# Fitting a minibinder to a DUF4280 protein

The surface covered by the binder consists mostly of loops, with polar side chains and backbone groups interspersed among nonpolar patches. It belongs to a DUF4280 domain-containing protein from Negativicutes, and the sequence used may be a single domain of it.

Target: MSSVANGQGEKYVVDGATIQCSAGTSVGKLHLPYSHKATINGKKVLTIQDNQSLACIGCMGQCKNRDQLPPCVPSTNMQWQQGKATVCLGSTPALLSTAIIVCSHGGVIKVVADGQ

Starting design: GLSDAEFKRRLREGVRAMPVNFFGASMADVRRLTLAAIDRVFDGPPEGYEPPSIEDLREFGRRILENFRRMHKYMPSPSLARAMRRVRRILRN

Structure prediction before any mutation:
């Protein structure tokens, strides 16, 4: 069964999605520690607000942009960027598989599996 | 079981007890961002969300532990190992 997507084929991202940073040595996971009713296959849909390091955005191995390859500690203080209006949860757009977020250590974090 | 407030307090104290120093700059980030994550989750959900269920909170605790385990794998640290033991103990309660 294919993932639920918007009218342009962009997949909605849910709890347990896989992420990768351009400077990271391994994939990480997205999580949503809160409750709400918007689910796909029993998994909570994320929004562009879900940017909290270590609560939402998990460790992605080691960081290639820092000396001596320290463990990844995402430093994310902006909303996810995706450029397109979409379905909202409240006033906040649902997170799409094409979104990116930039870590202050210079890595670009992308969704590599939507979690559905 | 633990109340939500007591669960938060114990998680915060377990993480706050992690030593930091200038040689452990990435450990200072781990401590700071983990404490911020705990505060964000327990101090009220963003607009459009409801507070975490007890199962959401326990899963969040497991995520803290998994993040620490992955970090420790790449940079073994007695302070991180101590924090992991404290978090693991809280999750067993």
């Amino acid at each position: 069964m294919s993932s639920v997507a918007n009218g342009q084929g962009e997949k909605y991202v849910v709890d347990g999605a896989t992420i990768q940073c351009s400077a990271g040595t391994s994939v990480g996971k997205l999580h949503l520690p809160y409750s709400h009713k918007a689910t796909i296959n029993g998994k909570k849909v994320l929004t562009i607000q879900d940017n909290q390091s270590l609560a939402c955005i998990g460790c992605m191995g080691q960081c290639k942009n820092r000396d001596q390859l320290p463990p990844c500690v995402p430093s994310t203080n902006m909303q996810w960027q995706q450029g397109k209006a979409t379905v909202c949860l409240g006033s906040t757009p649902a997170l799409l598989s094409t979104a990116i977020i930039v870590c202050s250590h210079g890595g670009v974090i992308k969704v590599v599996a939507d979690g559905q | 079981g633990l109340s939500d407030a007591e669960f938060k307090r114990r998680l915060r104290e377990g993480v706050r007890a992690m030593p930091v120093n200038f040689f452990g700059a990435s450990m200072a980030d781990v401590r700071r961002l983990t404490l911020a994550a705990i505060d964000r989750v327990f101090d009220g959900p963003p607009e459009g969300y409801e507070p975490p269920s007890i199962e959401d909170l326990r899963e969040f605790g497991r995520r803290i532990l998994e993040n620490f385990r992955r970090m420790h794998k790449y940079m073994p640290s007695p302070s991180l190992a101590r924090a992991m033991r404290r978090v693991r103990r809280i999750l067993r309660n």

The 93-residue binder meets this surface through helix 2, helix 3 and adjoining loops. All structures and effects on binding here are computed from a model of the interface, not measured. Each step mutates the running best, initially the starting design, and is compared with it.

## 1. D29N/E50P/R63T

Binder Asp29, in helix 2, forms a salt bridge with target Arg66. The binder's loop residue Glu50 makes a backbone hydrogen bond with target Ser35, and its Arg63, in helix 3, hydrogen-bonds to target His31.

Together the mutations are predicted to be harmless, but they are not kept. The salt bridge and both hydrogen bonds disappear, although Pro50 and Thr63 still touch their partners. These polar links appear dispensable, unless new contacts elsewhere compensate.

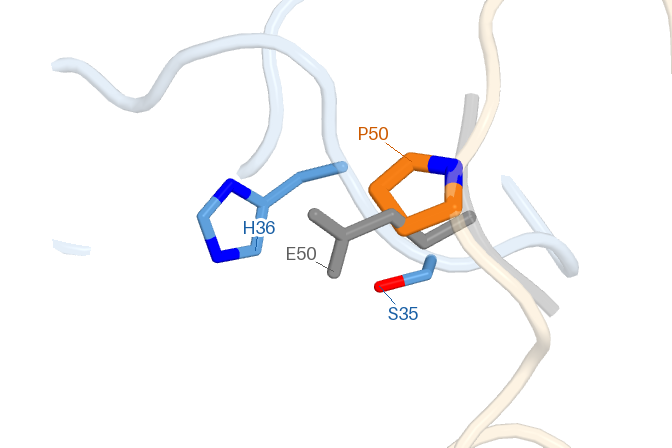
E50P beside target Ser35 and His36, with the old side chain gray, the new one orange and target residues blue. Here and below, any dashes link polar atoms that lie close in one sampled model; the description keeps to bonds found in a majority of the models.

## 2. Y49M

Binder Tyr49, in the loop between helices 2 and 3, lies against target Leu32, Tyr34 and His36 and hydrogen-bonds to target Thr47 and Asp50.

Methionine underperforms in silico and is dropped. It touches only Tyr34 and His36, and nearby binder residues lose hydrogen bonds to target Ser35. A flexible, nonpolar side chain probably secures this loop less well than one with a polar tip.

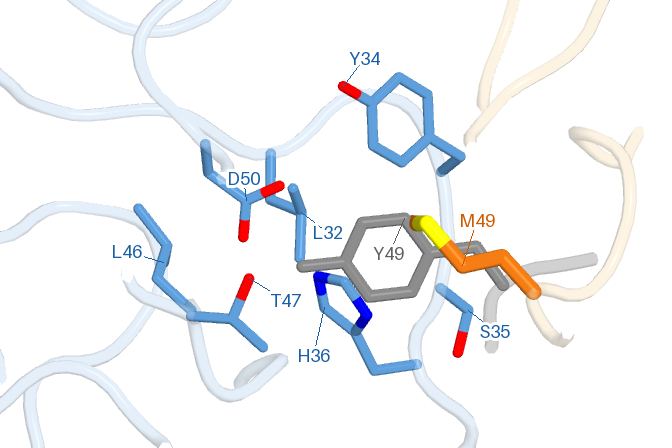
Y49M with target Leu32, Tyr34, His36, Thr47 and Asp50.

## 3. M71N

In helix 3, binder Met71 rests against target Leu54, Cys59 and Pro71.

Predicted binding is greatly reduced, and methionine stays. The variant has no reliable placement on the target, so its contacts cannot be read. Short, polar asparagine is presumably a poor filler for this nonpolar site.

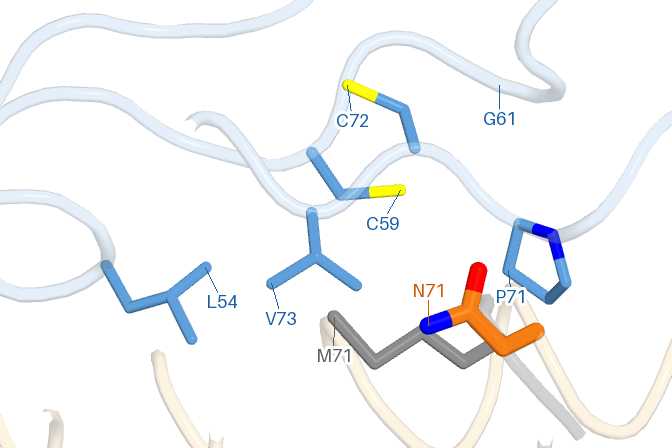
M71N laid onto the earlier design's pose, with target Leu54, Cys59, Pro71 and Val73.

## 4. L33Y/P52Y/N67D

Binder Leu33, in helix 2, touches target Ser53 and Val73. The binder's loop residue Pro52 meets target Tyr34, while its Asn67, in helix 3, hydrogen-bonds to the backbone of target Leu54.

The combination is expected to hurt severely and is discarded. Again the model finds no trustworthy binding arrangement. The tyrosines may crowd the interface, or aspartate may place an unsatisfied charge against the backbone, but no single mutation can be blamed.

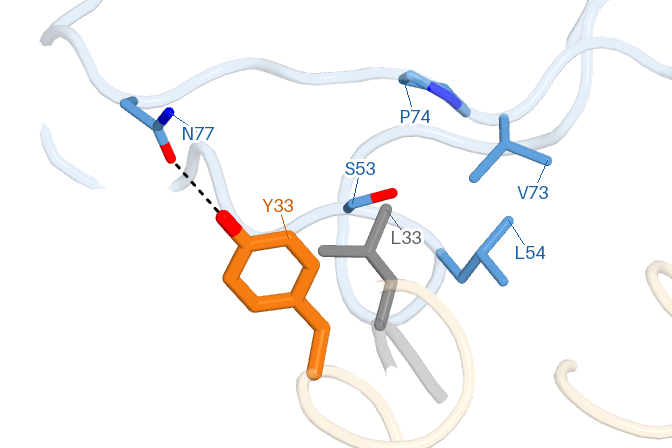
L33Y with target Ser53, Leu54, Val73, Pro74 and Asn77.

## 5. R70K

From helix 3, binder Arg70 hydrogen-bonds to target Ser26 and to the backbone of target Val27 and Cys59.

Lysine scores level with arginine and is not adopted. It loses Ser26 but keeps both backbone bonds, suggesting that a long, positively charged donor is sufficient here.

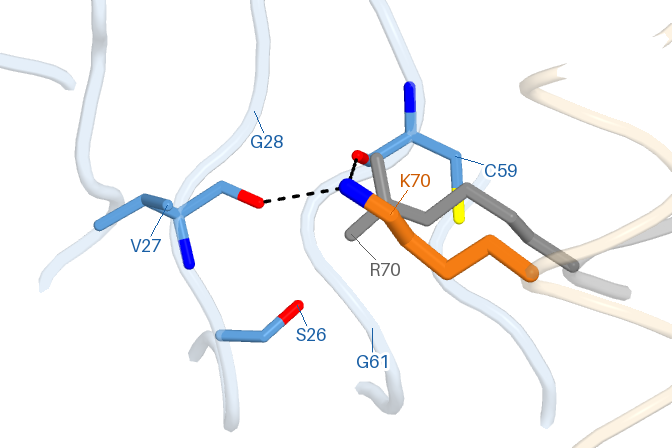
R70K with target Ser26, Val27 and Cys59.

## 6. R63F

Binder Arg63 touches only target His31, to which it also hydrogen-bonds.

Phenylalanine is predicted to be helpful, and this variant becomes the running best. The ring retains contact with His31 and spreads onto target Lys29, Leu54, Ala55, Cys56 and Gly58. Burying this broad, largely nonpolar patch probably outweighs the lost hydrogen bond. The small threonine of step 1 reached none of that extra surface.

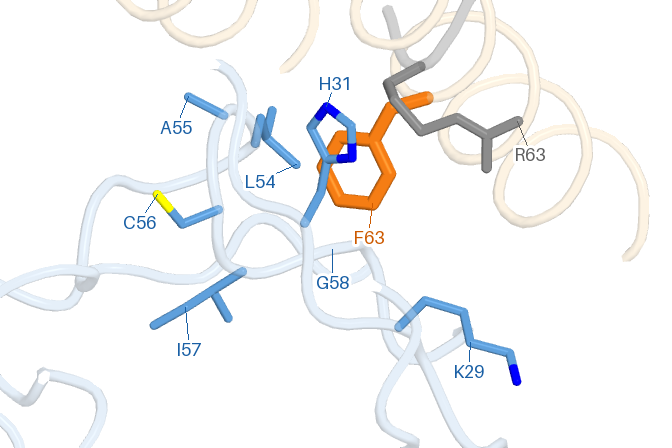
R63F with target Lys29, His31 and Leu54 through Gly58.

## 7. Y49D

Binder Tyr49 now contacts target Leu32, Tyr34, His36 and Gln49, with hydrogen bonds to target Thr47 and Asp50.

Predicted binding is unchanged, and tyrosine remains. Aspartate abandons most of these partners but touches target Ser35 and hydrogen-bonds to His36, while binder residues 48 and 50 pick up target Lys37. The loop seems to find an alternative polar attachment, which methionine did not supply in the earlier background.

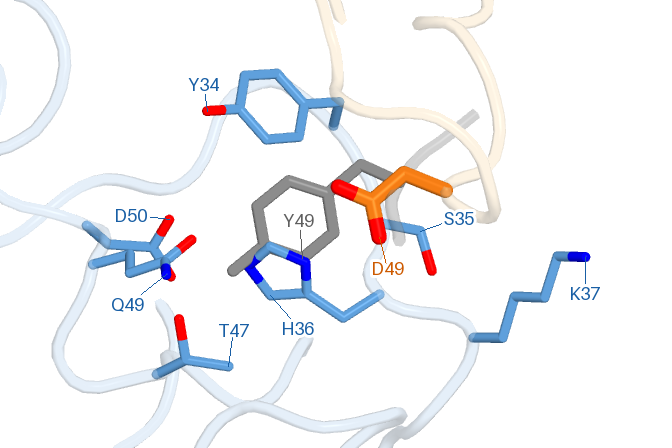
Y49D with target Tyr34 through Lys37, Thr47, Gln49 and Asp50.

## 8. P45R

In the same loop, binder Pro45 leans on target Tyr34.

The mutation is expected neither to help nor to hurt, and it is not retained. Arginine also touches Tyr34 without forming a salt bridge, so the contact apparently does not require a proline ring.

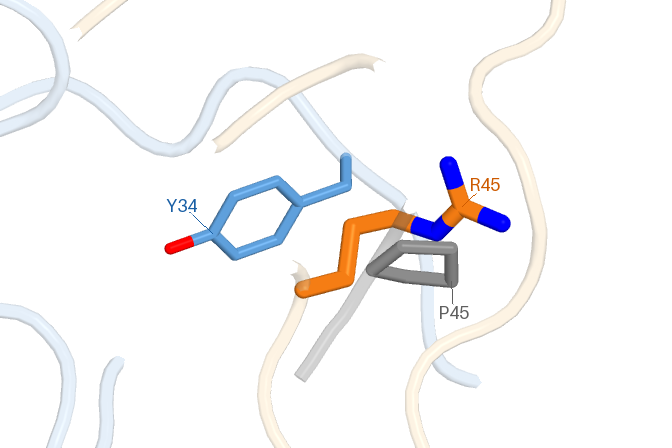
P45R beside target Tyr34.

## 9. S26A/A36V/F60M

In helix 2, binder Ser26 grazes target Pro70 and Pro71, and binder Ala36 brushes target Gln52. Binder Phe60, in helix 3, covers target Pro33 and Ala55.

The variant ties with the running best in silico and is set aside. Ala26 remains marginal, Val36 has no lasting partner, and Met60 keeps Pro33 but loses Ala55. Small gains elsewhere may offset that loss.

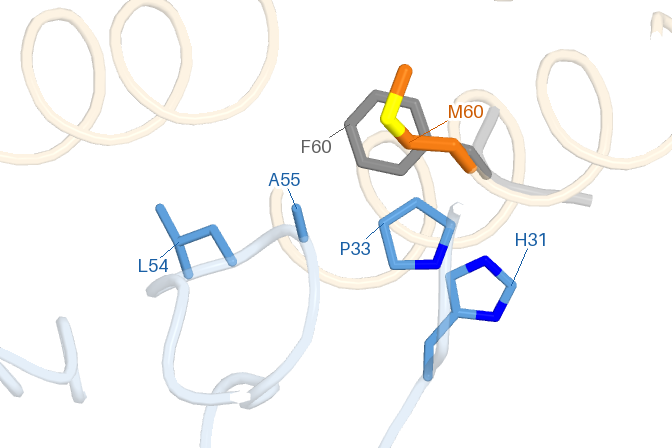
F60M with target His31, Pro33, Leu54 and Ala55.

## 10. D56E/E59D/R85E

In helix 3, binder Asp56 hydrogen-bonds to target Ser35 and pairs with target Lys44, while binder Glu59 skims target His31. Binder Arg85, in helix 4, has no persistent contact.

These mutations are predicted to be harmless as a group, and none is carried forward. Glu56 preserves the salt bridge and touches Ser35 without the hydrogen bond; the other two positions stay peripheral. Either acid length seems able to reach Lys44.

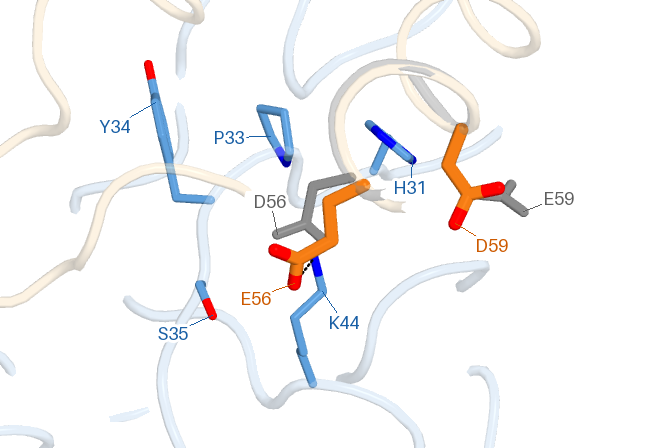
D56E and E59D with target His31, Pro33, Tyr34, Ser35 and Lys44.

## 11. S26I

Binder Ser26 makes only glancing contact with target Pro70 and Pro71.

Isoleucine outperforms serine in silico and joins the running best. It settles against Pro70, while binder Val30 gains target Val73 and binder Phe63 gains target Ile57. The larger nonpolar side chain probably bridges a gap to the proline ring that neither serine nor the alanine of step 9 closes.

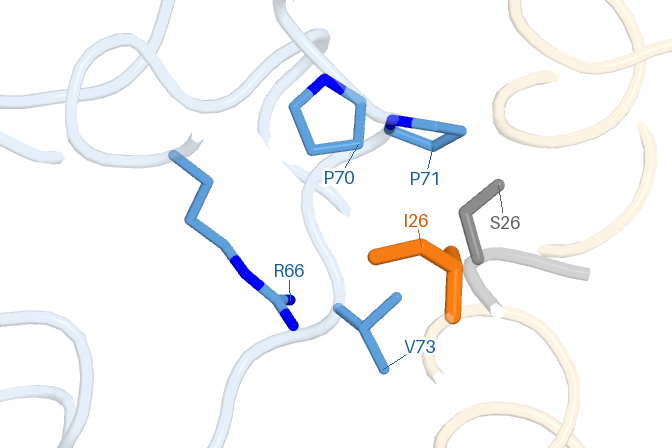
S26I with target Arg66, Pro70, Pro71 and Val73.

## 12. E50G

Binder Glu50 lies against target Ser35, and their backbones share a hydrogen bond.

Glycine leaves predicted binding where it was, so glutamate is retained. The backbone bond survives, as it needs no side chain. Together with the proline of step 1, this suggests a permissive position.

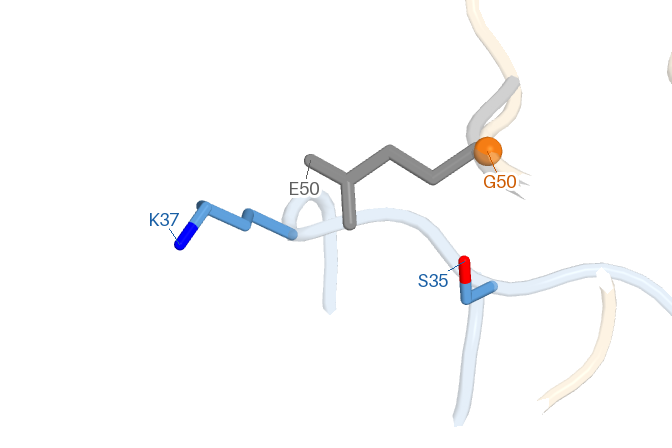
E50G with target Ser35 and Lys37.

## 13. G44N/D56E/I64L

Binder Asp56 engages target Ser35 and Lys44. Neither the binder's loop residue Gly44 nor its Ile64, in helix 3, touches the target consistently.

This variant scores above the running best, and all three mutations are carried forward. Glu56 keeps the hydrogen bond and salt bridge while lying more closely against Ser35. Leu64 reaches target Leu54, and Asn44 stays unengaged. Leucine's different branching may extend the nonpolar contact beside binder Phe63, but the gain can be assigned only to the set.

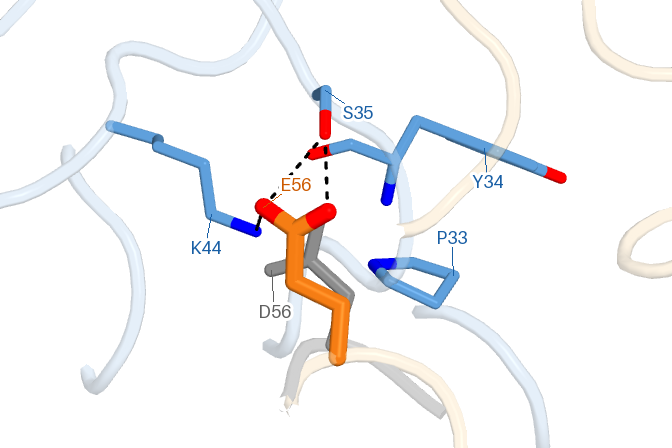
D56E with target Pro33, Tyr34, Ser35 and Lys44.

## 14. R88E

Binder Arg88, in helix 4, has no regular partner on the target.

The charge reversal is predicted to be harmless and is not kept. Glutamate is equally unengaged, which probably explains the indifference.

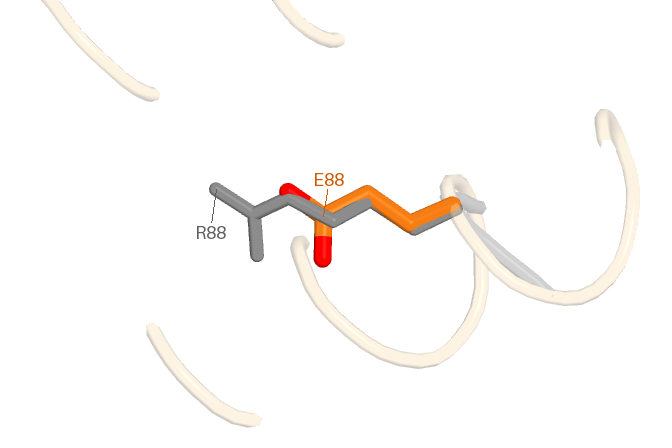
R88E, with no target residue near enough to draw.

## 15. A17S

Binder Ala17 lies in helix 1, out of contact with the target.

Serine scores on a par with alanine, which stays. The added hydroxyl finds no target partner, so it presumably has little influence on the interface.

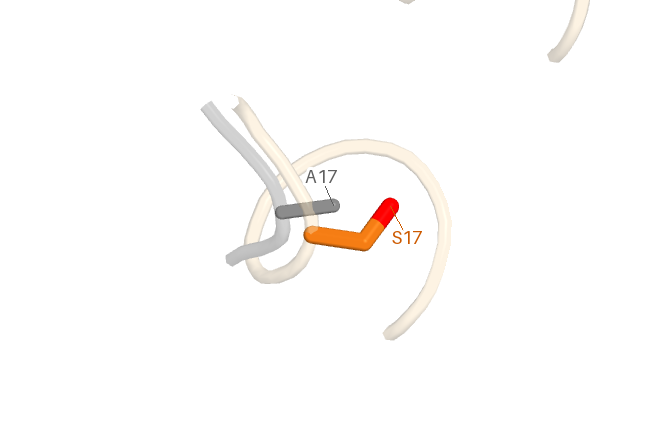
A17S, with no target residue within drawing range.

## 16. E47Y

The backbone of binder Glu47, a loop residue, hydrogen-bonds to target Gln49.

Predicted binding is unchanged, and the running best stands. Tyrosine makes the same bond, and its ring appears to add nothing useful.

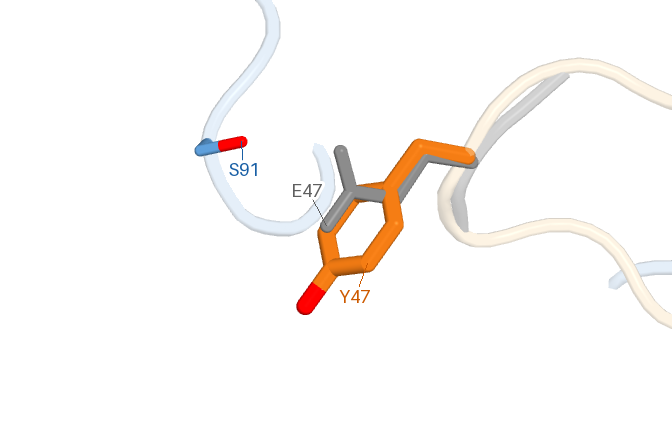
E47Y with target Ser91.

## 17. P46I/Y49F/E56L

Binder Pro46 touches target Tyr34 and Gln49. Binder Tyr49 contacts target Leu32, Tyr34 and His36 and hydrogen-bonds to target Asp50, while binder Glu56 holds target Ser35 and Lys44.

The variant scores below the running best and is dropped. Phe49 no longer stays on the target, and Ile46 and Leu56 touch only Tyr34. Stripping out polar attachments probably loosens this region despite new hydrogen bonds from binder Arg40, although the mutations' individual shares are unknown.

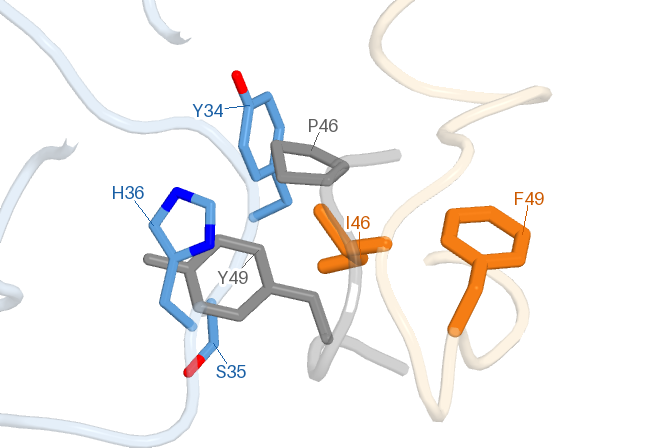
Y49F and P46I, with the old binder laid onto the new pose, near target Tyr34, Ser35 and His36.

## What the target favors

The best design is that of step 13, carrying S26I/G44N/D56E/R63F/I64L. It scores far above the starting design in silico, with a confidently modelled interface.

Final design: GLSDAEFKRRLREGVRAMPVNFFGAIMADVRRLTLAAIDRVFDNPPEGYEPPSIEELREFGRFLLENFRRMHKYMPSPSLARAMRRVRRILRN

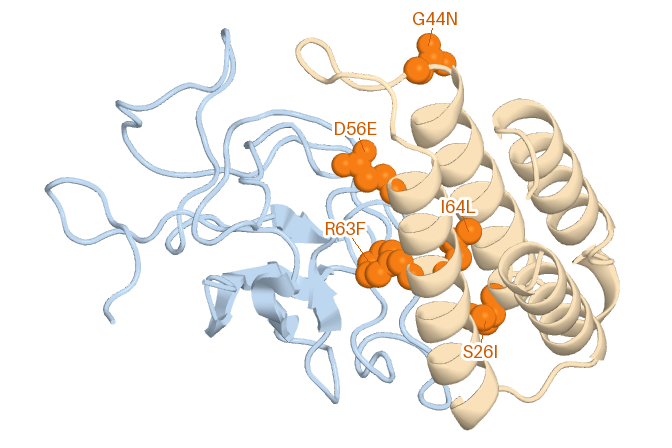
The final complex, with the target pale blue, the binder pale orange and side chains that differ from the start as orange spheres.

The predictions favor nonpolar coverage from helix 3: an aromatic ring at binder position 63 between target His31 and residues 54–58, and methionine at 71 against target Leu54, Cys59, Pro71 and Val73. Leucine at 64 fits this pattern, though it is never tested alone. In helix 2, they favor a bulky aliphatic side chain at 26, facing target Pro70.

Polar groups complete the modelled interface. Binder position 70 accepts arginine or lysine toward the target backbone, and 56 accepts either acid toward target Lys44. Position 49 does best with a hydrogen-bonding side chain, tyrosine or aspartate. Binder positions 17, 45, 47, 50 and 88 tolerate the substitutions tried.

The predictions argue against a short polar residue at binder position 71, methionine at 49, and the combinations L33Y/P52Y/N67D and P46I/Y49F/E56L. Overall, they favor adding nonpolar bulk where it meets a nonpolar patch while preserving polar attachments around target Ser35 and His36.